The binder covered a largely hydrophobic β-sheet face of the CRISPR-associated endoribonuclease Cas2 from Selenomonadaceae, together with the adjoining loops. All structures and outcomes described here were computed, and no affinity was measured.

Target sequence: MKYIICYDIAEQKLRTKVAKLLEAKAHRQQYSVFVGDFSEKEIRRLRAEMLLITEDSEHSLLFVAPVCSFCASKIWSVGEPLEEECCCIIA

Starting design, an 84-residue minibinder: GREVERRARRAFRAFLAEINSLLREYARRHGPPPLSILVAYAAALANGSKAYRLASGIEDPDEHMAYLNRELDREIERLLRALQ

Predicted structure:
């Protein structure tokens, strides 16, 4: 399934690690925005890797959503300020 | 302080609601958004988050809010242009 992935990570070193991880597995669309094809297992692993990289970040946002639909049950995000309000409503 | 932080969080939540409303309206009018529109939305989200984060480093409350509001408005306008 095709996913859109974006992030905001305060620490340059951590941001570079996430960017390099995503460059290896997906296609950059804009700064901090990537698109790639992943199975369910692959996207779960990718999310876990991004979480590990950003574990000690003071301020970060990670956003992952399927391209073919922004289904609320499949949107995953972590970080301030999105923990209370997920960004997208899928029609 | 605490007051400016509440104002900034409220502004950012309003920004999130606005970009979500713009995408929802696009979908209502045109059907499921194509990749280019979703990329523009994701960019607005990431850039808005960055503005919110960078604004928190500004000590003067008026400068904090002026910077944040200016950057969030710029991102909304950029998204609006992409939605045309």
């Amino acid at each position: 399934m095709k996913y859109i992935i974006c992030y905001d990570i305060a620490e340059q070193k951590l941001r570079t690690k996430v960017a390099k991880l995503l460059e290896a597995k997906a296609h950059r669309q804009q700064y901090s925005v990537f698109v790639g094809d992943f199975s369910e297992k692959e996207i779960r692993r990718l999310r876990a890797e991004m979480l590990l990289i950003t574990e000690d970040s003071e301020h970060s946002l990670l956003f992952v959503a399927p391209v073919c639909s922004f289904c609320a049950s499949k949107i995953w995000s972590v970080g301030e300020p999105l923990e209370e309000e997920c960004c997208c409503i899928i029609a | 302080g605490r007051e400016v932080e509440r104002r900034a969080r409220r502004a950012f939540r309003a920004f999130l609601a606005e970009i979500n409303s713009l995408l929802r309206e696009y979908a209502r009018r045109h059907g499921p958004p194509p990749l280019s529109i979703l990329v523009a939305y994701a960019a607005a989200l990431a850039n808005g988050s960055k503005a919110y984060r960078l604004a928190s480093g500004i000590e003067d409350p008026d400068e904090h809010m002026a910077y944040l509001n200016r950057e969030l408005d710029r991102e909304i306008e950029r998204l609006l242009r992409a939605l045309q």

The binder's second helix lay across the sheet, running from target Val35 and Val67 at one end to the acidic target Asp8 at the other, while its first helix contributed peripheral contacts. Each mutant was built on the best design so far, termed the baseline, and compared with it. All substitutions were in the binder.

The predicted effect of Leu35→Phe/Arg53→Asn on binding was a large reduction. Leu35 had rested on target Val35 and Val67, while Arg53 had formed a salt bridge with target Asp8 and lain against target Ala10 and His59. Asparagine is shorter and uncharged, and phenylalanine bulkier than leucine, but no reliable pose emerged to show which mattered.

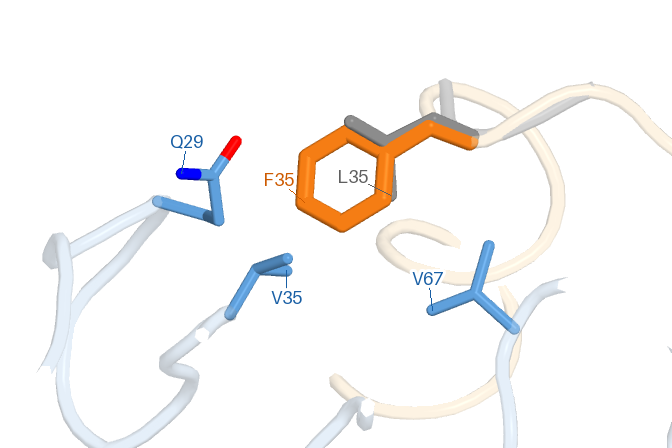
Leu35→Phe overlaid on the baseline pose near target Gln29, Val35 and Val67, with the old side chain gray, the new one orange and target residues blue. Only one of the repeated predictions is pictured each time, with dashes for its possible hydrogen bonds; a bond that most other predictions lack is treated as absent in the text.

The Leu45→Val/Ser49→Glu/Lys50→Ala change was expected to hurt binding severely, and the complex could not be modelled with confidence. Leu45 had covered target Leu61 and Phe63, and both Ser49 and the Lys50 backbone had hydrogen-bonded to target Asp8. Valine has less reach, and glutamate probably placed a repulsive charge beside that aspartate.

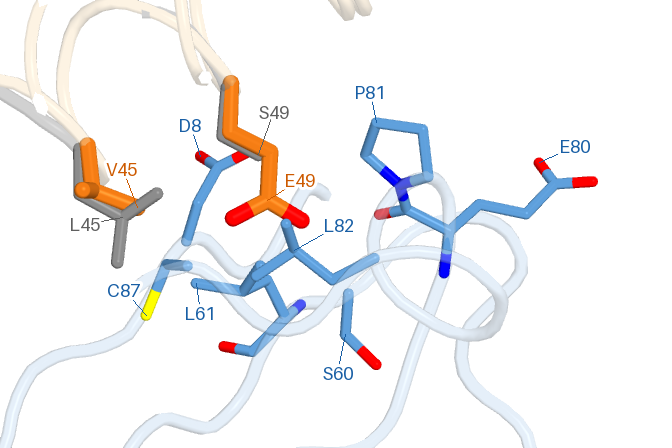
Ser49→Glu and Leu45→Val overlaid on the baseline pose near target Asp8, Ser60 and Leu61.

In this binder, Leu38→Ala/Ser49→Ala/Tyr52→Arg reduced predicted binding. Ala38 kept target Phe70 but lost target Val67, Ala49 touched target Asp8 and Leu61 without serine's hydrogen bond, and Arg52 gave up tyrosine's contact with target Pro81. The pose shifted and the Lys50 backbone bond to Asp8 also disappeared, so both polar and nonpolar losses may have contributed.

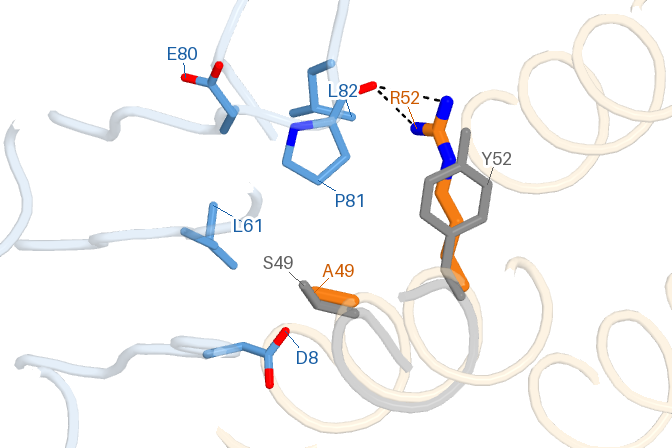
Ser49→Ala and Tyr52→Arg with target Asp8, Leu61 and Pro81.

Leu23→Arg/Ala43→Leu was predicted to give a far poorer binder than the baseline, and its placement was uncertain. Arginine introduced a charge where Leu23 had packed against target Phe70. Ala43 had only grazed target Gln30 and Val33, but that need not have meant there was room for leucine.

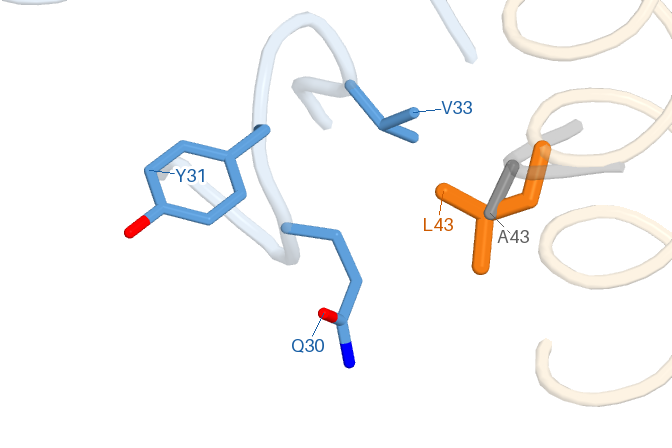
Ala43→Leu with target Gln30, Tyr31 and Val33.

Incorporating Leu23→Ala/Tyr52→Phe sharply lowered the expected affinity. Ala23 lost target Phe70 and merely brushed target Ala72, while Phe52, despite keeping the ring, no longer lay against target Pro81. The binder moved and its Leu35 left target Val67, suggesting that these peripheral residues helped to seat the main helix.

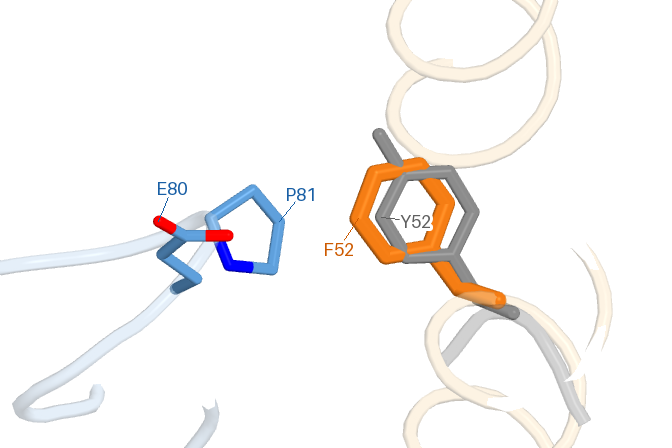
Tyr52→Phe with target Glu80 and Pro81.

Leu35→Tyr/Tyr41→Leu amounted to a major downgrade in modelled binding, with no dependable pose. An aromatic ring again replaced the leucine on target Val35 and Val67, while the ring that had met target Phe63 was removed. Position 35 possibly suited an aliphatic side chain better, although neither aromatic was tested alone.

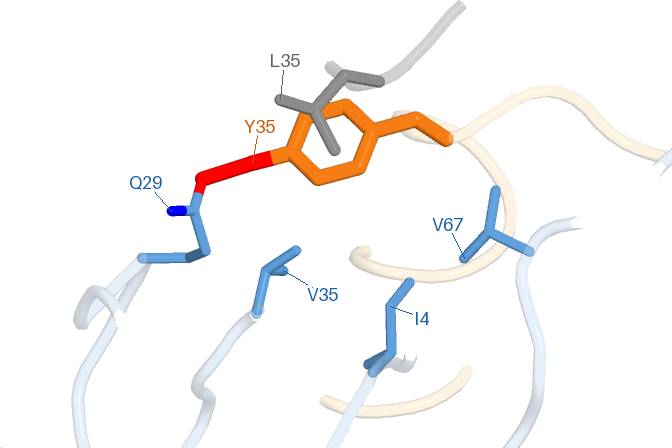
Leu35→Tyr overlaid among target Ile4, Gln29, Val35 and Val67.

The computed effect of Leu23→Ile/Ala43→Arg/Arg53→Ala was a steep fall in binding, and the binder could not be placed reliably. Alanine could not replace the Arg53 salt bridge to target Asp8. The other substitutions altered the shape presented to target Phe70 and put a long, charged chain near target Val33.

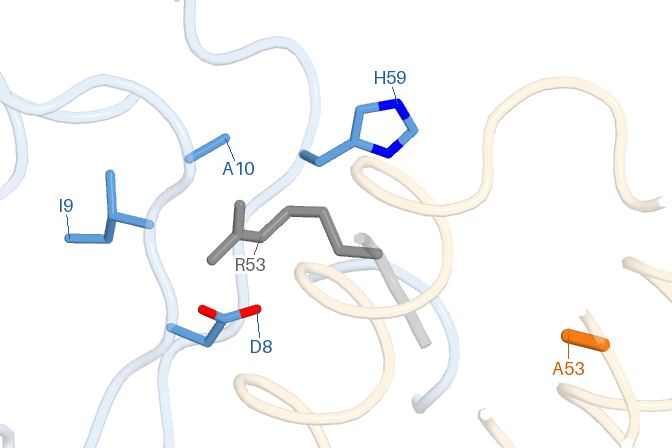
Arg53→Ala overlaid on the baseline pose near target Asp8, Ala10 and His59.

The Arg13→Tyr/Tyr41→Asp/Ala42→Ile change greatly harmed predicted binding and left no convincing complex. It removed the Arg13 salt bridge to target Glu84 and set a carboxylate where Tyr41 had met target Phe63. Ala42 had nestled against target Ile4, Cys6 and Val33, where a branched side chain might have held the helix off the sheet.

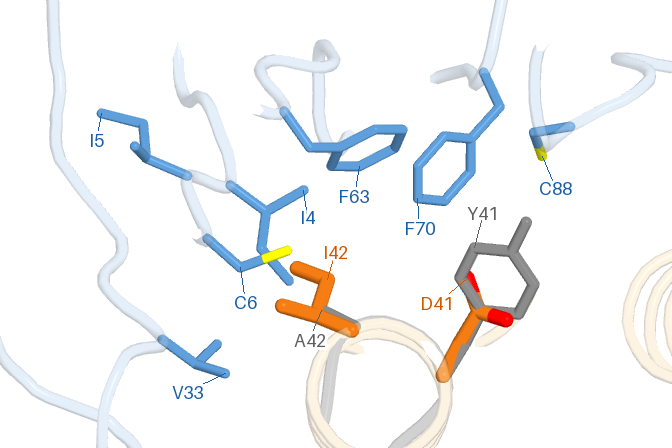
Ala42→Ile and Tyr41→Asp overlaid on the baseline pose near target Ile4, Cys6, Val33 and Phe63.

Asn20→Met/Leu23→Met/Ala42→Lys markedly weakened binding in the model, again without a trustworthy pose. Asn20 had scarcely reached target Cys88, and methionine preserved the nonpolar character of Leu23. The likeliest difficulty was Lys42, which brought both bulk and charge to the hydrophobic site around target Ile4 and Cys6.

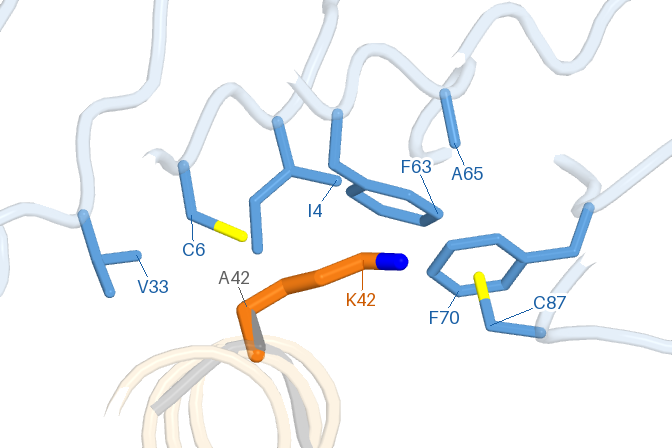
Ala42→Lys overlaid on the baseline pose near target Ile4, Cys6 and Val33.

With Asn20→Gly/Arg53→Ser, the binder was expected to be much poorer than the baseline, and its position was unresolved. Serine offered neither the charge to pair with target Asp8 nor the length to cover target Ala10 and His59. Glycine may also have destabilized the first helix.

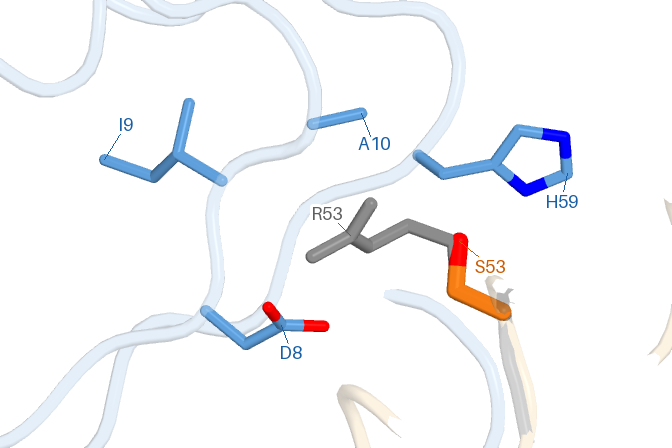
Arg53→Ser overlaid on the baseline pose near target Asp8, Ala10 and His59.

Introducing Val39→Asn/Ser49→Arg cut the predicted affinity drastically and yielded no credible pose. Val39 had packed against target Ile4, Gln29 and Gln30, a nonpolar role for which asparagine is ill suited. Arg49 complemented target Asp8 in charge but may have been too long for the space serine had occupied.

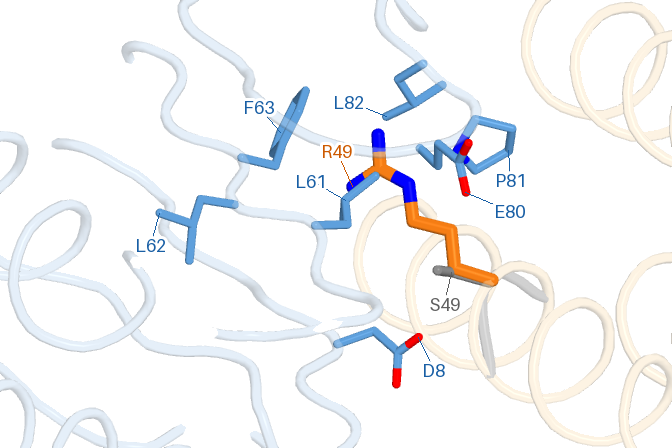
Ser49→Arg overlaid on the baseline pose near target Asp8, Leu61 and Phe63.

Val39→Ala/Arg53→His represented a large downgrade in computed binding, and no arrangement was well supported. Alanine offered less surface to target Ile4, Gln29 and Gln30. Histidine, shorter than arginine and mostly neutral, was unlikely to sustain the salt bridge with target Asp8.

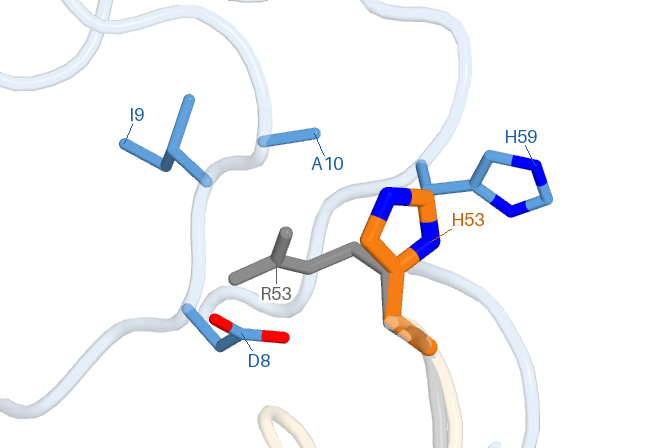
Arg53→His overlaid on the baseline pose near target Asp8, Ala10 and His59.

The predicted effect of Ala46→Val/Lys50→Arg on binding was an improvement. Ala46 had only skimmed target Cys6, Tyr7 and Asp8, whereas valine packed against Cys6. Arg50 retained the backbone hydrogen bond to Asp8. Filling a small gap at position 46 was a plausible explanation, though the substitutions were not separated. Both entered the baseline.

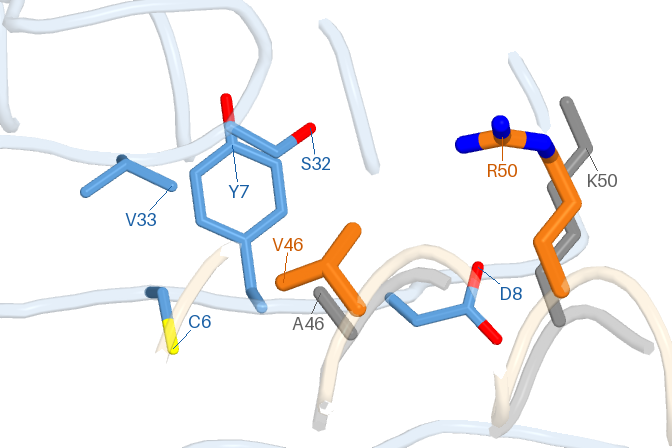
Ala46→Val and Lys50→Arg with target Cys6, Tyr7 and Asp8.

The Ser49→His/Ser56→Gly/Asp73→Arg change was expected to help binding. His49 preserved the hydrogen bond to target Asp8 and added packing against target Ser60 and Leu61. Positions 56 and 73 made no persistent target contact before or after, so the compact, polar ring was the most evident source of the gain, although indirect effects could not be excluded. All three substitutions were carried forward.

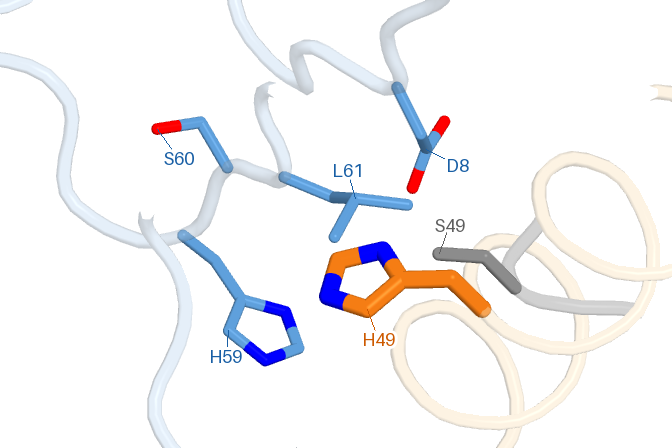
Ser49→His with target Asp8, Ser60 and Leu61.

On this background, Phe12→Leu/Arg24→Val/Arg53→Tyr strongly reduced predicted binding. Tyr53 still lay against target Ala10 and His59 but lost the salt bridge to target Asp8. Leu12 and binder Arg9 gained contact with target Pro81, and Val24 met target Ile90 where arginine had met Ile89. Binder His49 also bonded to the backbone of target Glu80, and binder Arg50 formed its own salt bridge with Asp8. These gains left the size of the decline hard to explain, but hinted that Arg53 was not readily replaced.

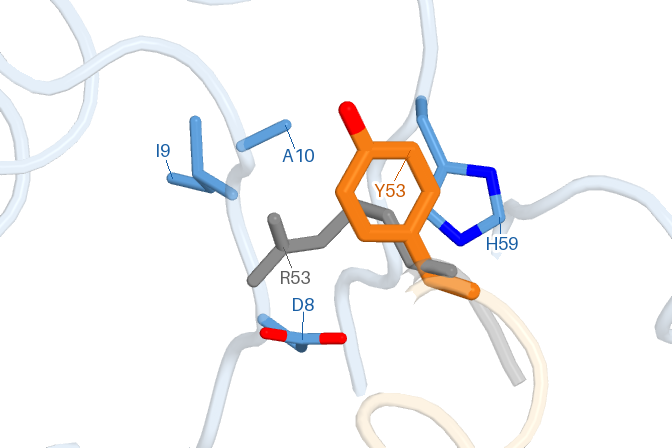
Arg53→Tyr with target Asp8, Ala10 and His59.

Val39→Asn/His49→Tyr was modelled as a far poorer binder than the baseline, with no secure pose. Asparagine again replaced the valine against target Gln29 and Gln30. Tyrosine's longer ring may not have fitted where histidine had bonded to target Asp8 and packed against target Ser60 and Leu61.

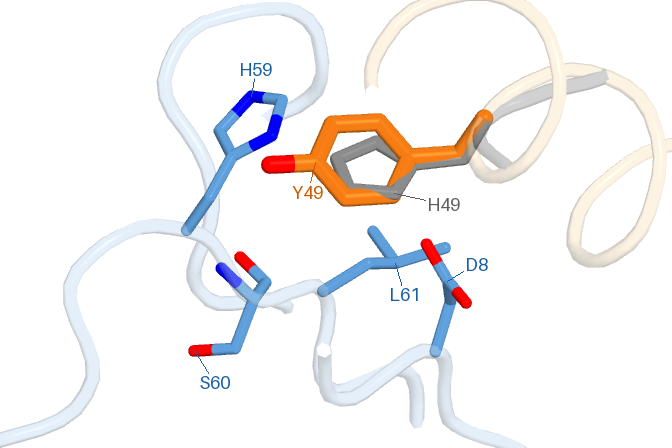
His49→Tyr overlaid on the baseline pose near target Asp8, Ser60 and Leu61.

Incorporating Leu16→Met/Pro32→Asp/Arg53→Glu greatly diminished the expected affinity and left the binding mode undefined. Leu16 had rested on target Pro81, while Pro32 lay in a loop without lasting target contact. The charge reversal at position 53 probably turned attraction to target Asp8 into repulsion.

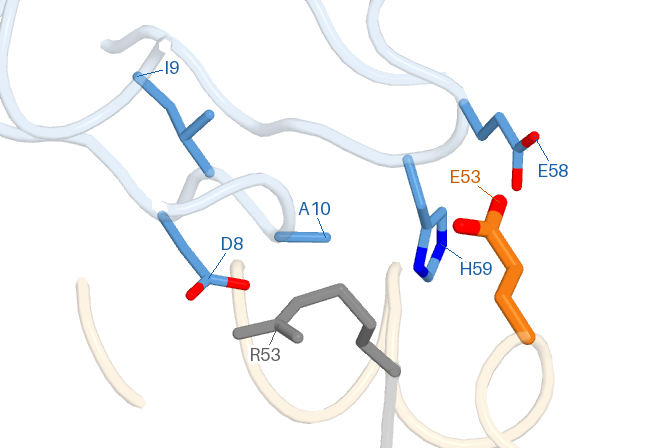
Arg53→Glu overlaid on the baseline pose near target Asp8, Glu58 and His59.

Leu23→Ser/Arg28→Lys/Ala42→Gly was a substantial downgrade in predicted binding, accompanied by a shifted pose. Ser23 lost target Phe70 and only grazed target Ile89 and Ala91, while position 28 remained without steady contact. Gly42 lost target Ile4 and made only faint contact with target Cys6 and Val33. Together with the isoleucine and lysine mutants, this suggested that the site was sized for a methyl group.

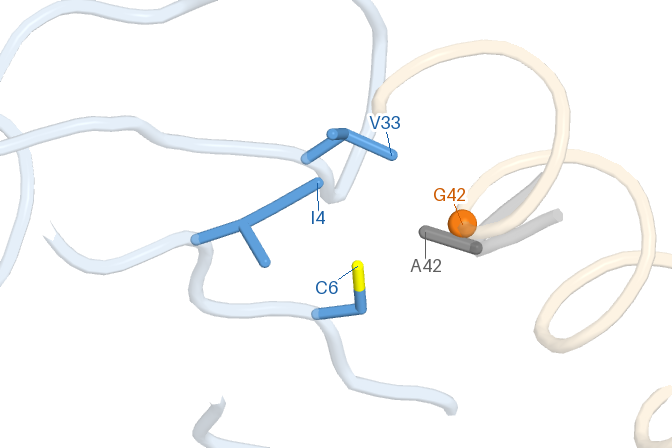
Ala42→Gly with target Ile4, Cys6 and Val33.

The best design overall carried Ala46→Val/Ser49→His/Lys50→Arg/Ser56→Gly/Asp73→Arg. It was predicted to bind better than the starting design, through a confidently modelled interface.

Final design: GREVERRARRAFRAFLAEINSLLREYARRHGPPPLSILVAYAAALVNGHRAYRLAGGIEDPDEHMAYLNRELRREIERLLRALQ

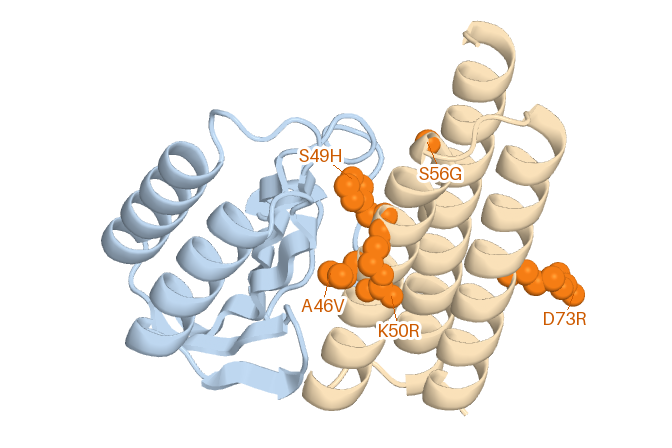
The final complex, with the target pale blue, the binder pale orange and side chains differing from the start shown as orange spheres.

Taken together, the predictions favored a helix with closely fitted nonpolar side chains along the Cas2 sheet, although every mutant combined substitutions and individual preferences remained inferences. Binder Ala42 sat against target Ile4, Cys6 and Val33, Val46 against target Cys6 and Tyr7, and Leu45 over target Leu61 and Phe63. Binder Leu35 and Val39 covered target Val35, Gln29 and Gln30, while binder Leu23, Leu38 and Tyr41 gathered around target Phe70. At the polar end, target Asp8 was best served by a compact hydrogen-bonding ring at binder position 49, the backbone of position 50 and arginine at position 53.

The predictions argued against acidic residues near target Asp8, any tested replacement of binder Arg53, Leu23 or Ala42, aromatic rings at position 35, and smaller or polar residues at position 39. Long side chains at position 43, and arginine or tyrosine at position 49, were likewise disfavored. Added bulk appeared useful where it was modest and extended the packing while preserving the bonds to target Asp8.